The target is a putative transcriptional regulator from Alphaproteobacteria.

Target sequence: MTKDVFHAIADPNRRHLLEELRRQPQTVNELADGLPISRPAVSQHLKALLDSGLVTVESKGTSRIYAVRMDGFMHVNLWVDQFWS

Starting minibinder: MERLVRELIDALAAAGRSPGHSEEVQVILTLMSFGVEAALQLSKDERYVANVAEKRAKLAALIAEDEGFRRRFEELLREIRREKAKL

In silico complex, binder last:
């Protein structure tokens, strides 16, 4: 679980997508407007994040809205805590 | 309490975007930011909230006082890098 998360966000574009989704849930088109990569590439990054359990997607009308899946990060928090104590 | 935790989340996120850090450091700081936020949003345990505030205070003090903190943090990141290399 934890090493899958490291792999999922090793790409700077995927880190950027997570930061944007932390600010607000968004569509692929909205996320792609902020990046110098193609919409299909953004979709591939979002699929990788979805497969890793870090984001969710919900249909709203004709749009698919992505959001951060916060409980996907709980294992990371437990791992991080051992370095602060 | 929530303000201090939010400040920590934001500081970790900003540090995770800093080109002055290696990519592995950027990844770890980003993960820390999301991990703290997840705990804040999902935890109803007041011990965890108090622990986050304590960690924020310790980090601020160490940053203000001592290059040794930076060295130990860098050693931690090297350990994480070695573990990642095994994956």
């Amino acid at each position: 679980m934890t090493k899958d998360v490291f792999h999922a966000i090793a790409d700077p574009n995927r880190r950027h997508l997570l930061e944007e989704l932390r600010r607000q849930p968004q569509t692929v088109n909205e996320l792609a407007d902020g990046l110098p990569i193609s919409r299909p590439a953004v979709s591939q990054h979002l699929k990788a994040l979805l497969d890793s359990g870090l984001v969710t997607v919900e249909s709203k009308g004709t749009s698919r809205i992505y959001a951060v899946r916060m409980d996907g990060f709980m294992h990371v928090n437990l791992w991080v805590d051992q370095f602060w104590s | 309490m929530e303000r201090l935790v939010r400040e920590l989340i934001d500081a970790l996120a900003a540090a995770g975007r800093s080109p002055g850090h290696s990519e592995e450091v950027q990844v770890i700081l980003t993960l820390m930011s999301f991990g703290v936020e997840a705990a804040l949003q999902l935890s109803k345990d007041e011990r965890y909230v108090a622990n986050v505030a304590e960690k924020r205070a310790k980090l601020a003090a160490l940053i203000a006082e001592d290059e040794g903190f930076r060295r130990r943090f860098e050693e931690l990141l090297r350990e994480i890098r070695r573990e990642k290399a095994k994956l």

All structures and binding effects described here come from computation, not from measurement.

Trial 1 changes the binder's T to K at position 30 and A to I at position 38, and predicted affinity falls sharply. In the starting design, which serves as the parent, both sit on helix 2, with T30 against the target's I9 and R15 and A38 against its M70 and F73. The variant has no reliable bound structure, and the two substitutions cannot be judged separately.

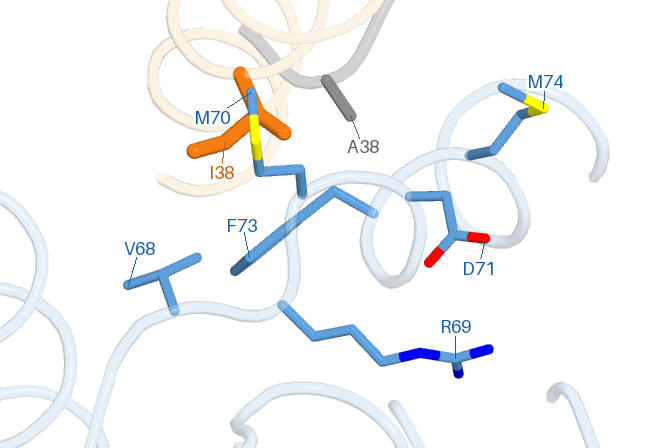
A to I at position 38, with the old side chain in gray, the new one in orange and target residues, including M70 and F73, in blue. Throughout, dashed lines are the polar contacts of just the one model drawn; the description keeps to bonds found in a majority of the models.

Trial 2 makes T to F at position 30 and A to F at position 38. This variant is predicted to bind more weakly, and its placement on the target is also uncertain. Both pairs enlarge small interface residues, so at least one of these sites may be short of room.

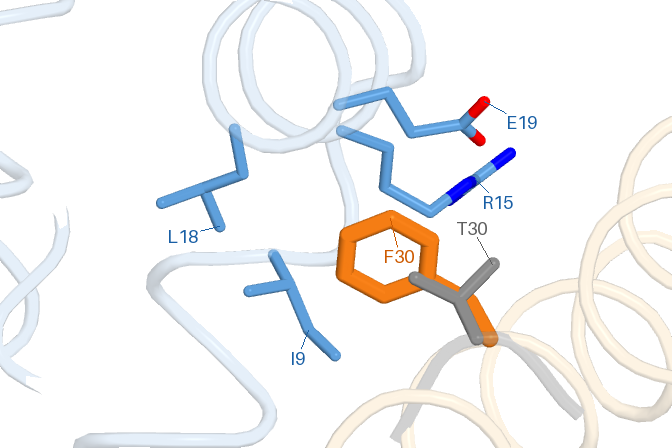
T to F at position 30, near the target's I9, R15, L18 and E19.

With F to M at position 34 in trial 3, predicted affinity drops steeply. The parent's F34, on helix 2, nestles among the target's L18, E19, R22, V68 and F73, while the variant yields no dependable complex. Methionine is hydrophobic too, which suggests that the site needs the ring's breadth and rigidity as well.

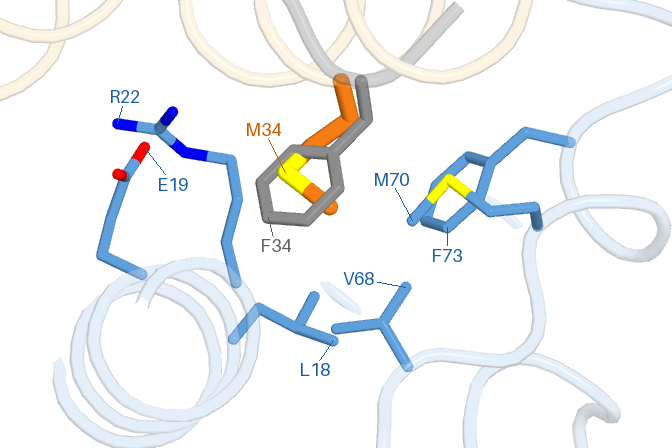
F to M at position 34, among target residues including L18, R22, V68 and F73.

Trial 4, L to I at position 87, leaves predicted affinity essentially unchanged. Neither residue makes lasting contact with the target from the binder's C-terminal end, and the parent is kept.

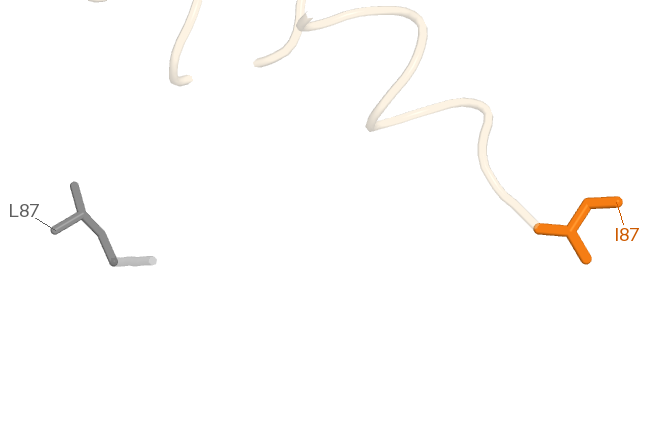
L to I at position 87, with the old binder laid onto the new pose and no target residue near enough to draw.

Trial 5 combines F to K at position 34 with L to W at position 87, and the result is predicted to bind far more weakly. No trustworthy pose emerges. Since the parent's L87 has no steady partner, the likelier cause is a charged side chain replacing the ring in a largely nonpolar pocket.

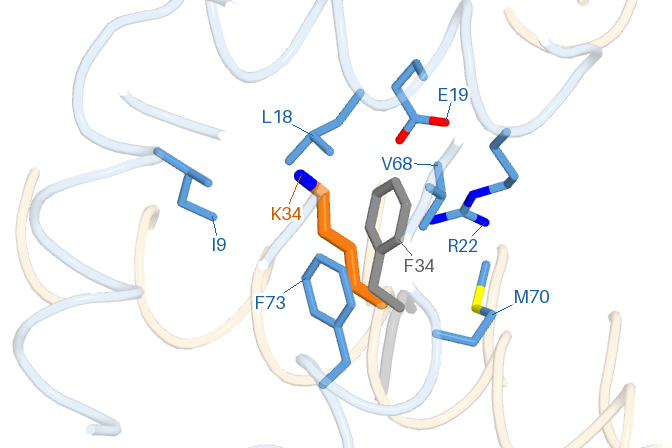
F to K at position 34, overlaid on the parent's pose near the target's L18, R22, V68 and F73.

In trial 6, F to G at position 34 brings a large fall in predicted affinity, with no clear docking position. Glycine leaves no side chain to meet the target's L18, V68 and F73, and it may also loosen helix 2.

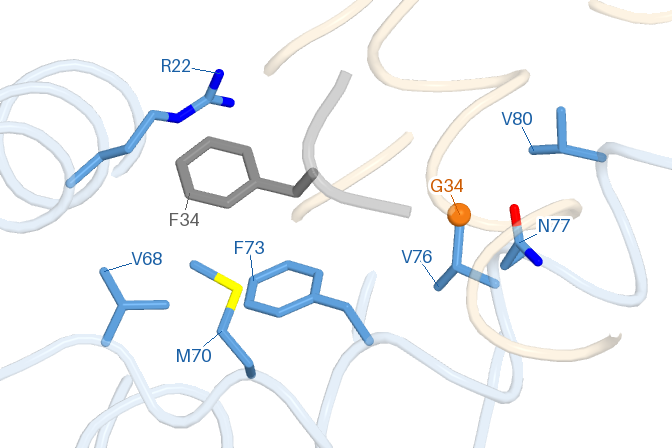
F to G at position 34, overlaid on the parent's pose with target residues including R22, V68 and F73.

Trial 7 pairs L to V at position 31 with F to E at position 34. Predicted affinity falls a long way, and the bound arrangement is unresolved. The parent's L31, on helix 2, lies against the target's hydrophobic V5, F6, I9, F73 and V76. Valine may be too short there, though losing the binder's F34 could account for the result alone.

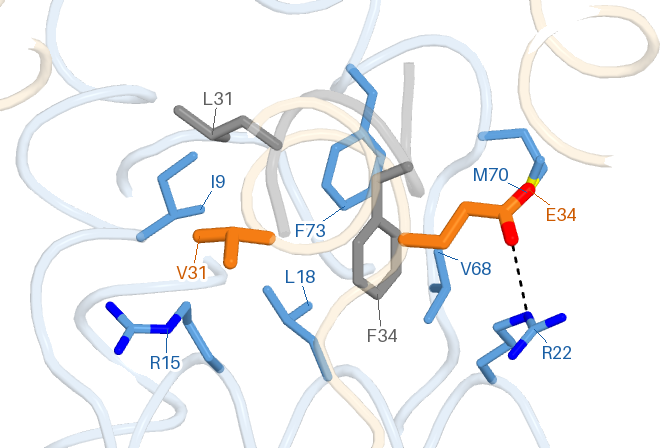
F to E at position 34 and L to V at position 31, near the target's I9, L18, R22 and F73.

Trial 8 makes Q to V at position 41 and E to R at position 79, and predicted affinity rises sharply. On helix 2, Q41 rested on the target's M70, which V41 only grazes. Binder position 79, on helix 4, has no persistent target contact before or after.

The binder also shifts. Its S33 and G35 backbones gain hydrogen bonds to the target's R22 and N77 respectively, and its R56 gains one to the N77 backbone. Meanwhile, binder F34 stops packing against target E19, and binder E37 against target R22. The new seating may explain the gain, but neither substitution can take sole credit. Both are carried into the new parent.

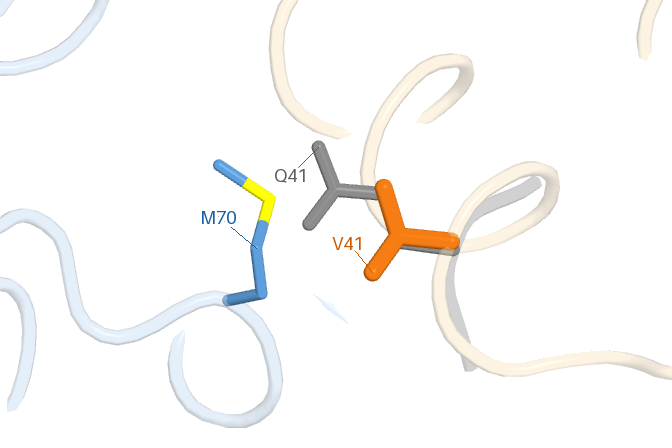
Q to V at position 41, beside the target's M70.

Trial 9, Q to M at position 26 with F to S at position 34, is predicted to bind much more weakly than this parent and cannot be placed reliably. Q26, on helix 2, only brushed the target's R15, so suspicion falls on small, polar serine replacing the ring.

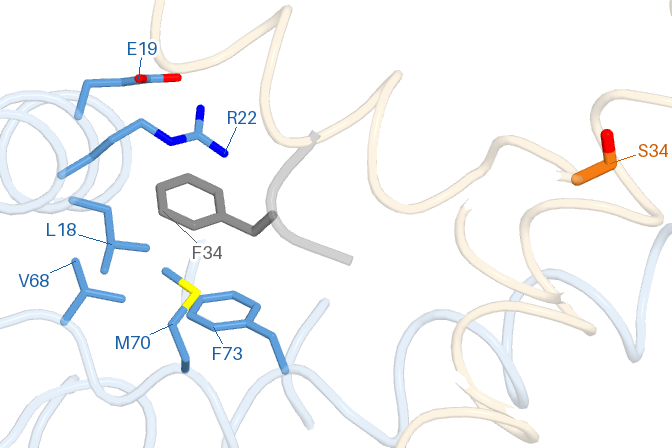
F to S at position 34, overlaid on the parent's pose near the target's L18, R22, V68 and F73.

For trial 10, the substitutions are A to K at position 13 and E to D at position 23, and predicted affinity falls heavily. A13, on helix 1, hardly reached the target's E19 and R22, whereas K13 presses against R22, bringing two positive charges together. On helix 2, D23 preserves E23's salt bridge to the target's R15. The pose moves, and binder I28 meets target F6. Charge repulsion is a plausible cause, but the shorter acid may contribute.

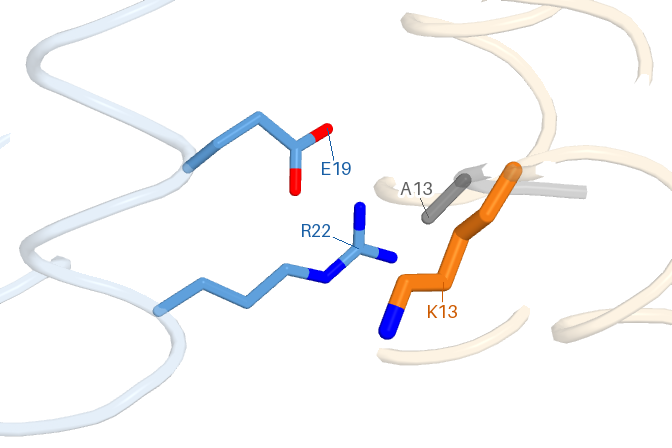
A to K at position 13, beside the target's E19 and R22.

Trial 11 changes R to T at position 56, and the variant is predicted to bind more tightly. From helix 3, R56 hydrogen-bonded to the target's N77, leaned on N77 and V80, and formed a salt bridge with D81. T56 merely skims V80. In exchange, binder I28 settles against target F6 and W79, and binder F34 regains target E19. Perhaps the smaller residue lets helix 2 sit better, outweighing the lost polar contacts. This variant becomes the parent.

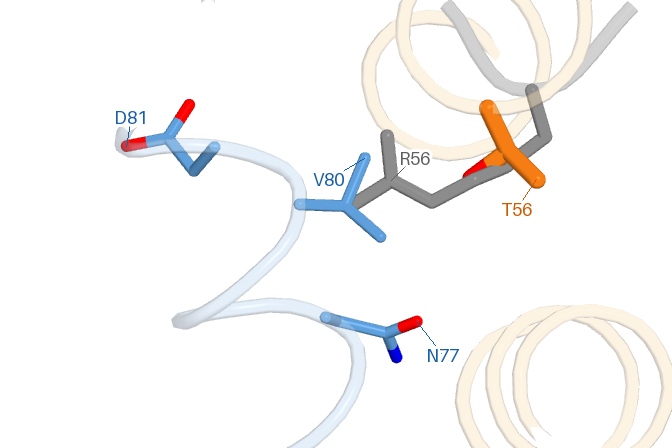
R to T at position 56, near the target's N77, V80 and D81.

After L to M at position 31 in trial 12, predicted affinity stays about level. Methionine keeps the target's V5, F6, I9 and V76 but gives up F73, and binder F34 loses the parent's contact with target M70. A flexible hydrophobic residue of similar size seems acceptable here, and the parent retains L31.

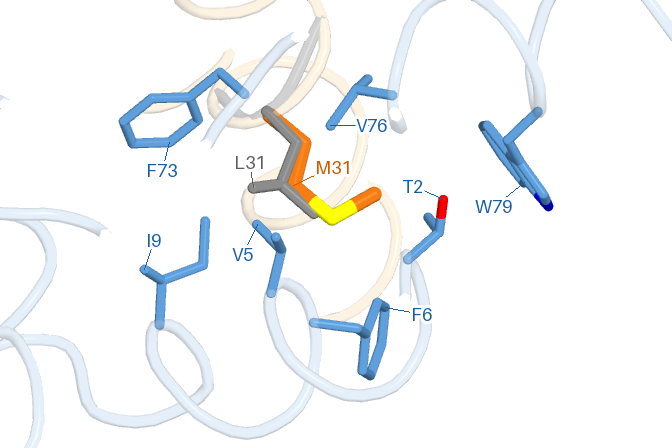
L to M at position 31, among target residues including V5, F6, I9 and V76.

Trial 13 introduces A to N at position 13 and L to F at position 31, giving much weaker predicted binding. Like alanine, N13 scarcely meets the target's E19 and R22. F31 keeps leucine's partners and adds the target's L54, but binder V27 and I28 lose target F6, and the salt bridge from binder R17 to target E19 disappears. The ring may wedge the surfaces apart, although its effect is not isolated.

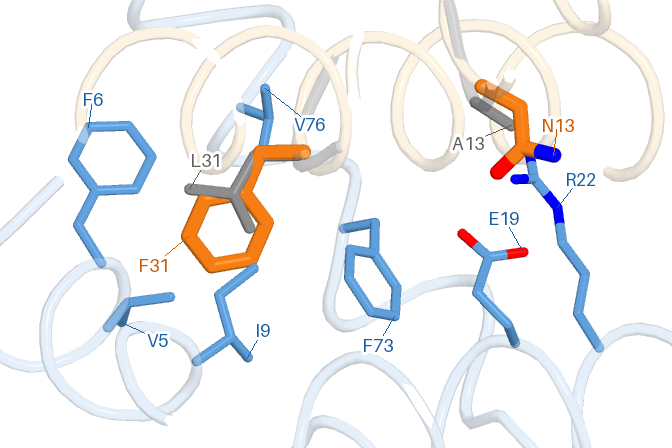
L to F at position 31 and A to N at position 13, with target residues including F6, I9, E19 and R22.

Trial 14 is G to Y at position 35, and predicted affinity falls. Glycine's backbone hydrogen bond from helix 2 to the target's N77 gives way to tyrosine packing against M74, V76, N77 and V80. Elsewhere, the binder's F34, V52 and K55 lose their packing with target M70, N77 and D81 respectively. The added bulk apparently disturbs more than it contributes.

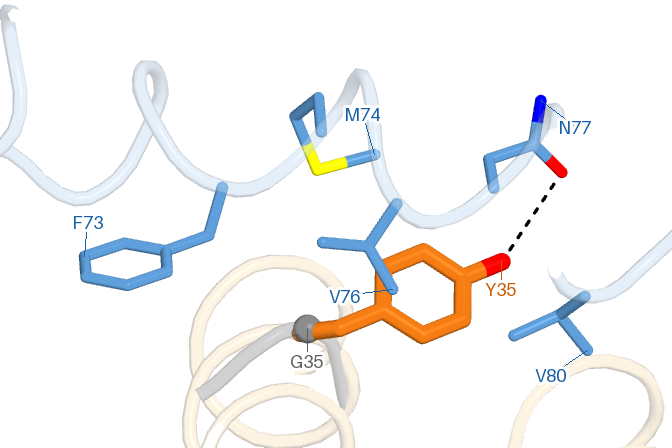
G to Y at position 35, near the target's M74, V76, N77 and V80.

In trial 15, K to R at position 58 makes little difference to predicted affinity. Either long, positive side chain lies against the target's W84 from helix 3, so they seem interchangeable. The parent stays.

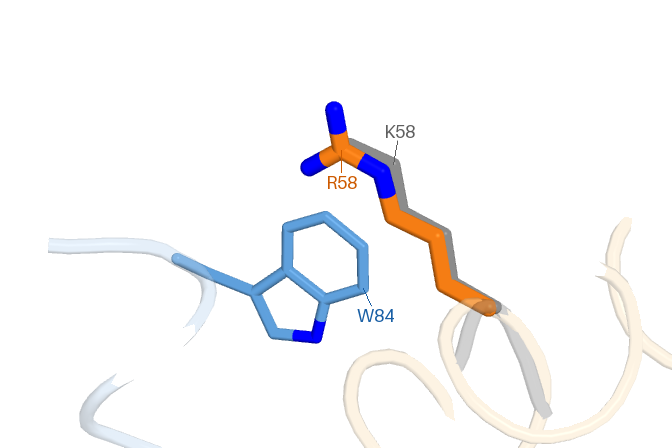
K to R at position 58, beside the target's W84.

Trial 16 changes E to Y at position 37, and the variant is predicted to bind far more weakly. Tyrosine touches the target's R22 and M70 from helix 2 but cannot replace glutamate's salt bridge to R22. The backbone hydrogen bond from binder S33 to R22 also goes, as does packing of binder M32 and F34 against target V80 and M70 respectively. Lost charge and added bulk may both matter.

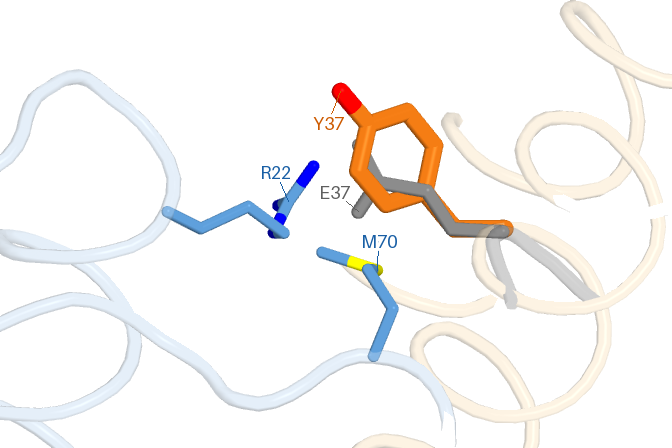
E to Y at position 37, beside the target's R22 and M70.

The best design overall is that of trial 11, predicted to bind far more tightly than the start. It carries Q to V at position 41, R to T at position 56 and E to R at position 79.

Final sequence: MERLVRELIDALAAAGRSPGHSEEVQVILTLMSFGVEAALVLSKDERYVANVAEKTAKLAALIAEDEGFRRRFEELLRRIRREKAKL

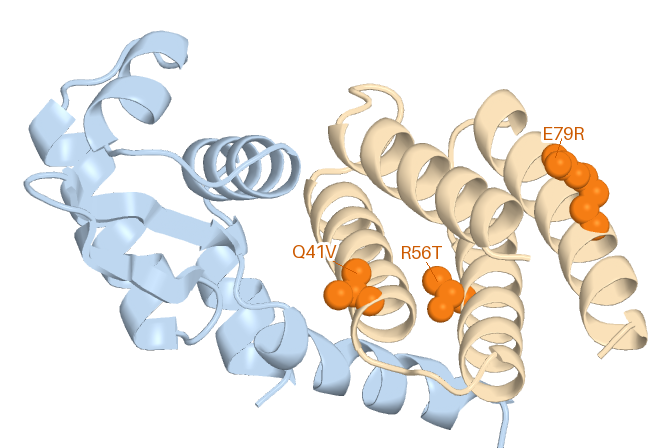
The final complex, with the target pale blue, the binder pale orange and side chains that differ from the start as orange spheres.

Against this target, the predictions favor a closely fitted hydrophobic face on binder helix 2. They call for phenylalanine at position 34, against the target's L18, V68 and F73, and leucine or methionine at 31, against its V5, F6, I9 and V76. Glycine is preferred to tyrosine at binder position 35, and small residues look safer at 30 and 38, though those were only changed together.

Around that face, the favored design matches charges, with binder E37, E23, R17 and K55 meeting target R22, R15, E19 and D81 respectively. Of these, only E37 was tested alone. Helix 3 covers the target's W84 with K55, K58, L59 and L62, accepts arginine at 58, and does better with threonine than arginine at 56.

The predictions argue against replacing the binder's F34 or putting a bulky neutral residue at 37 and, more tentatively, against a positive charge beside the target's R22. They also disfavor large side chains that gain local contacts at the expense of packing elsewhere.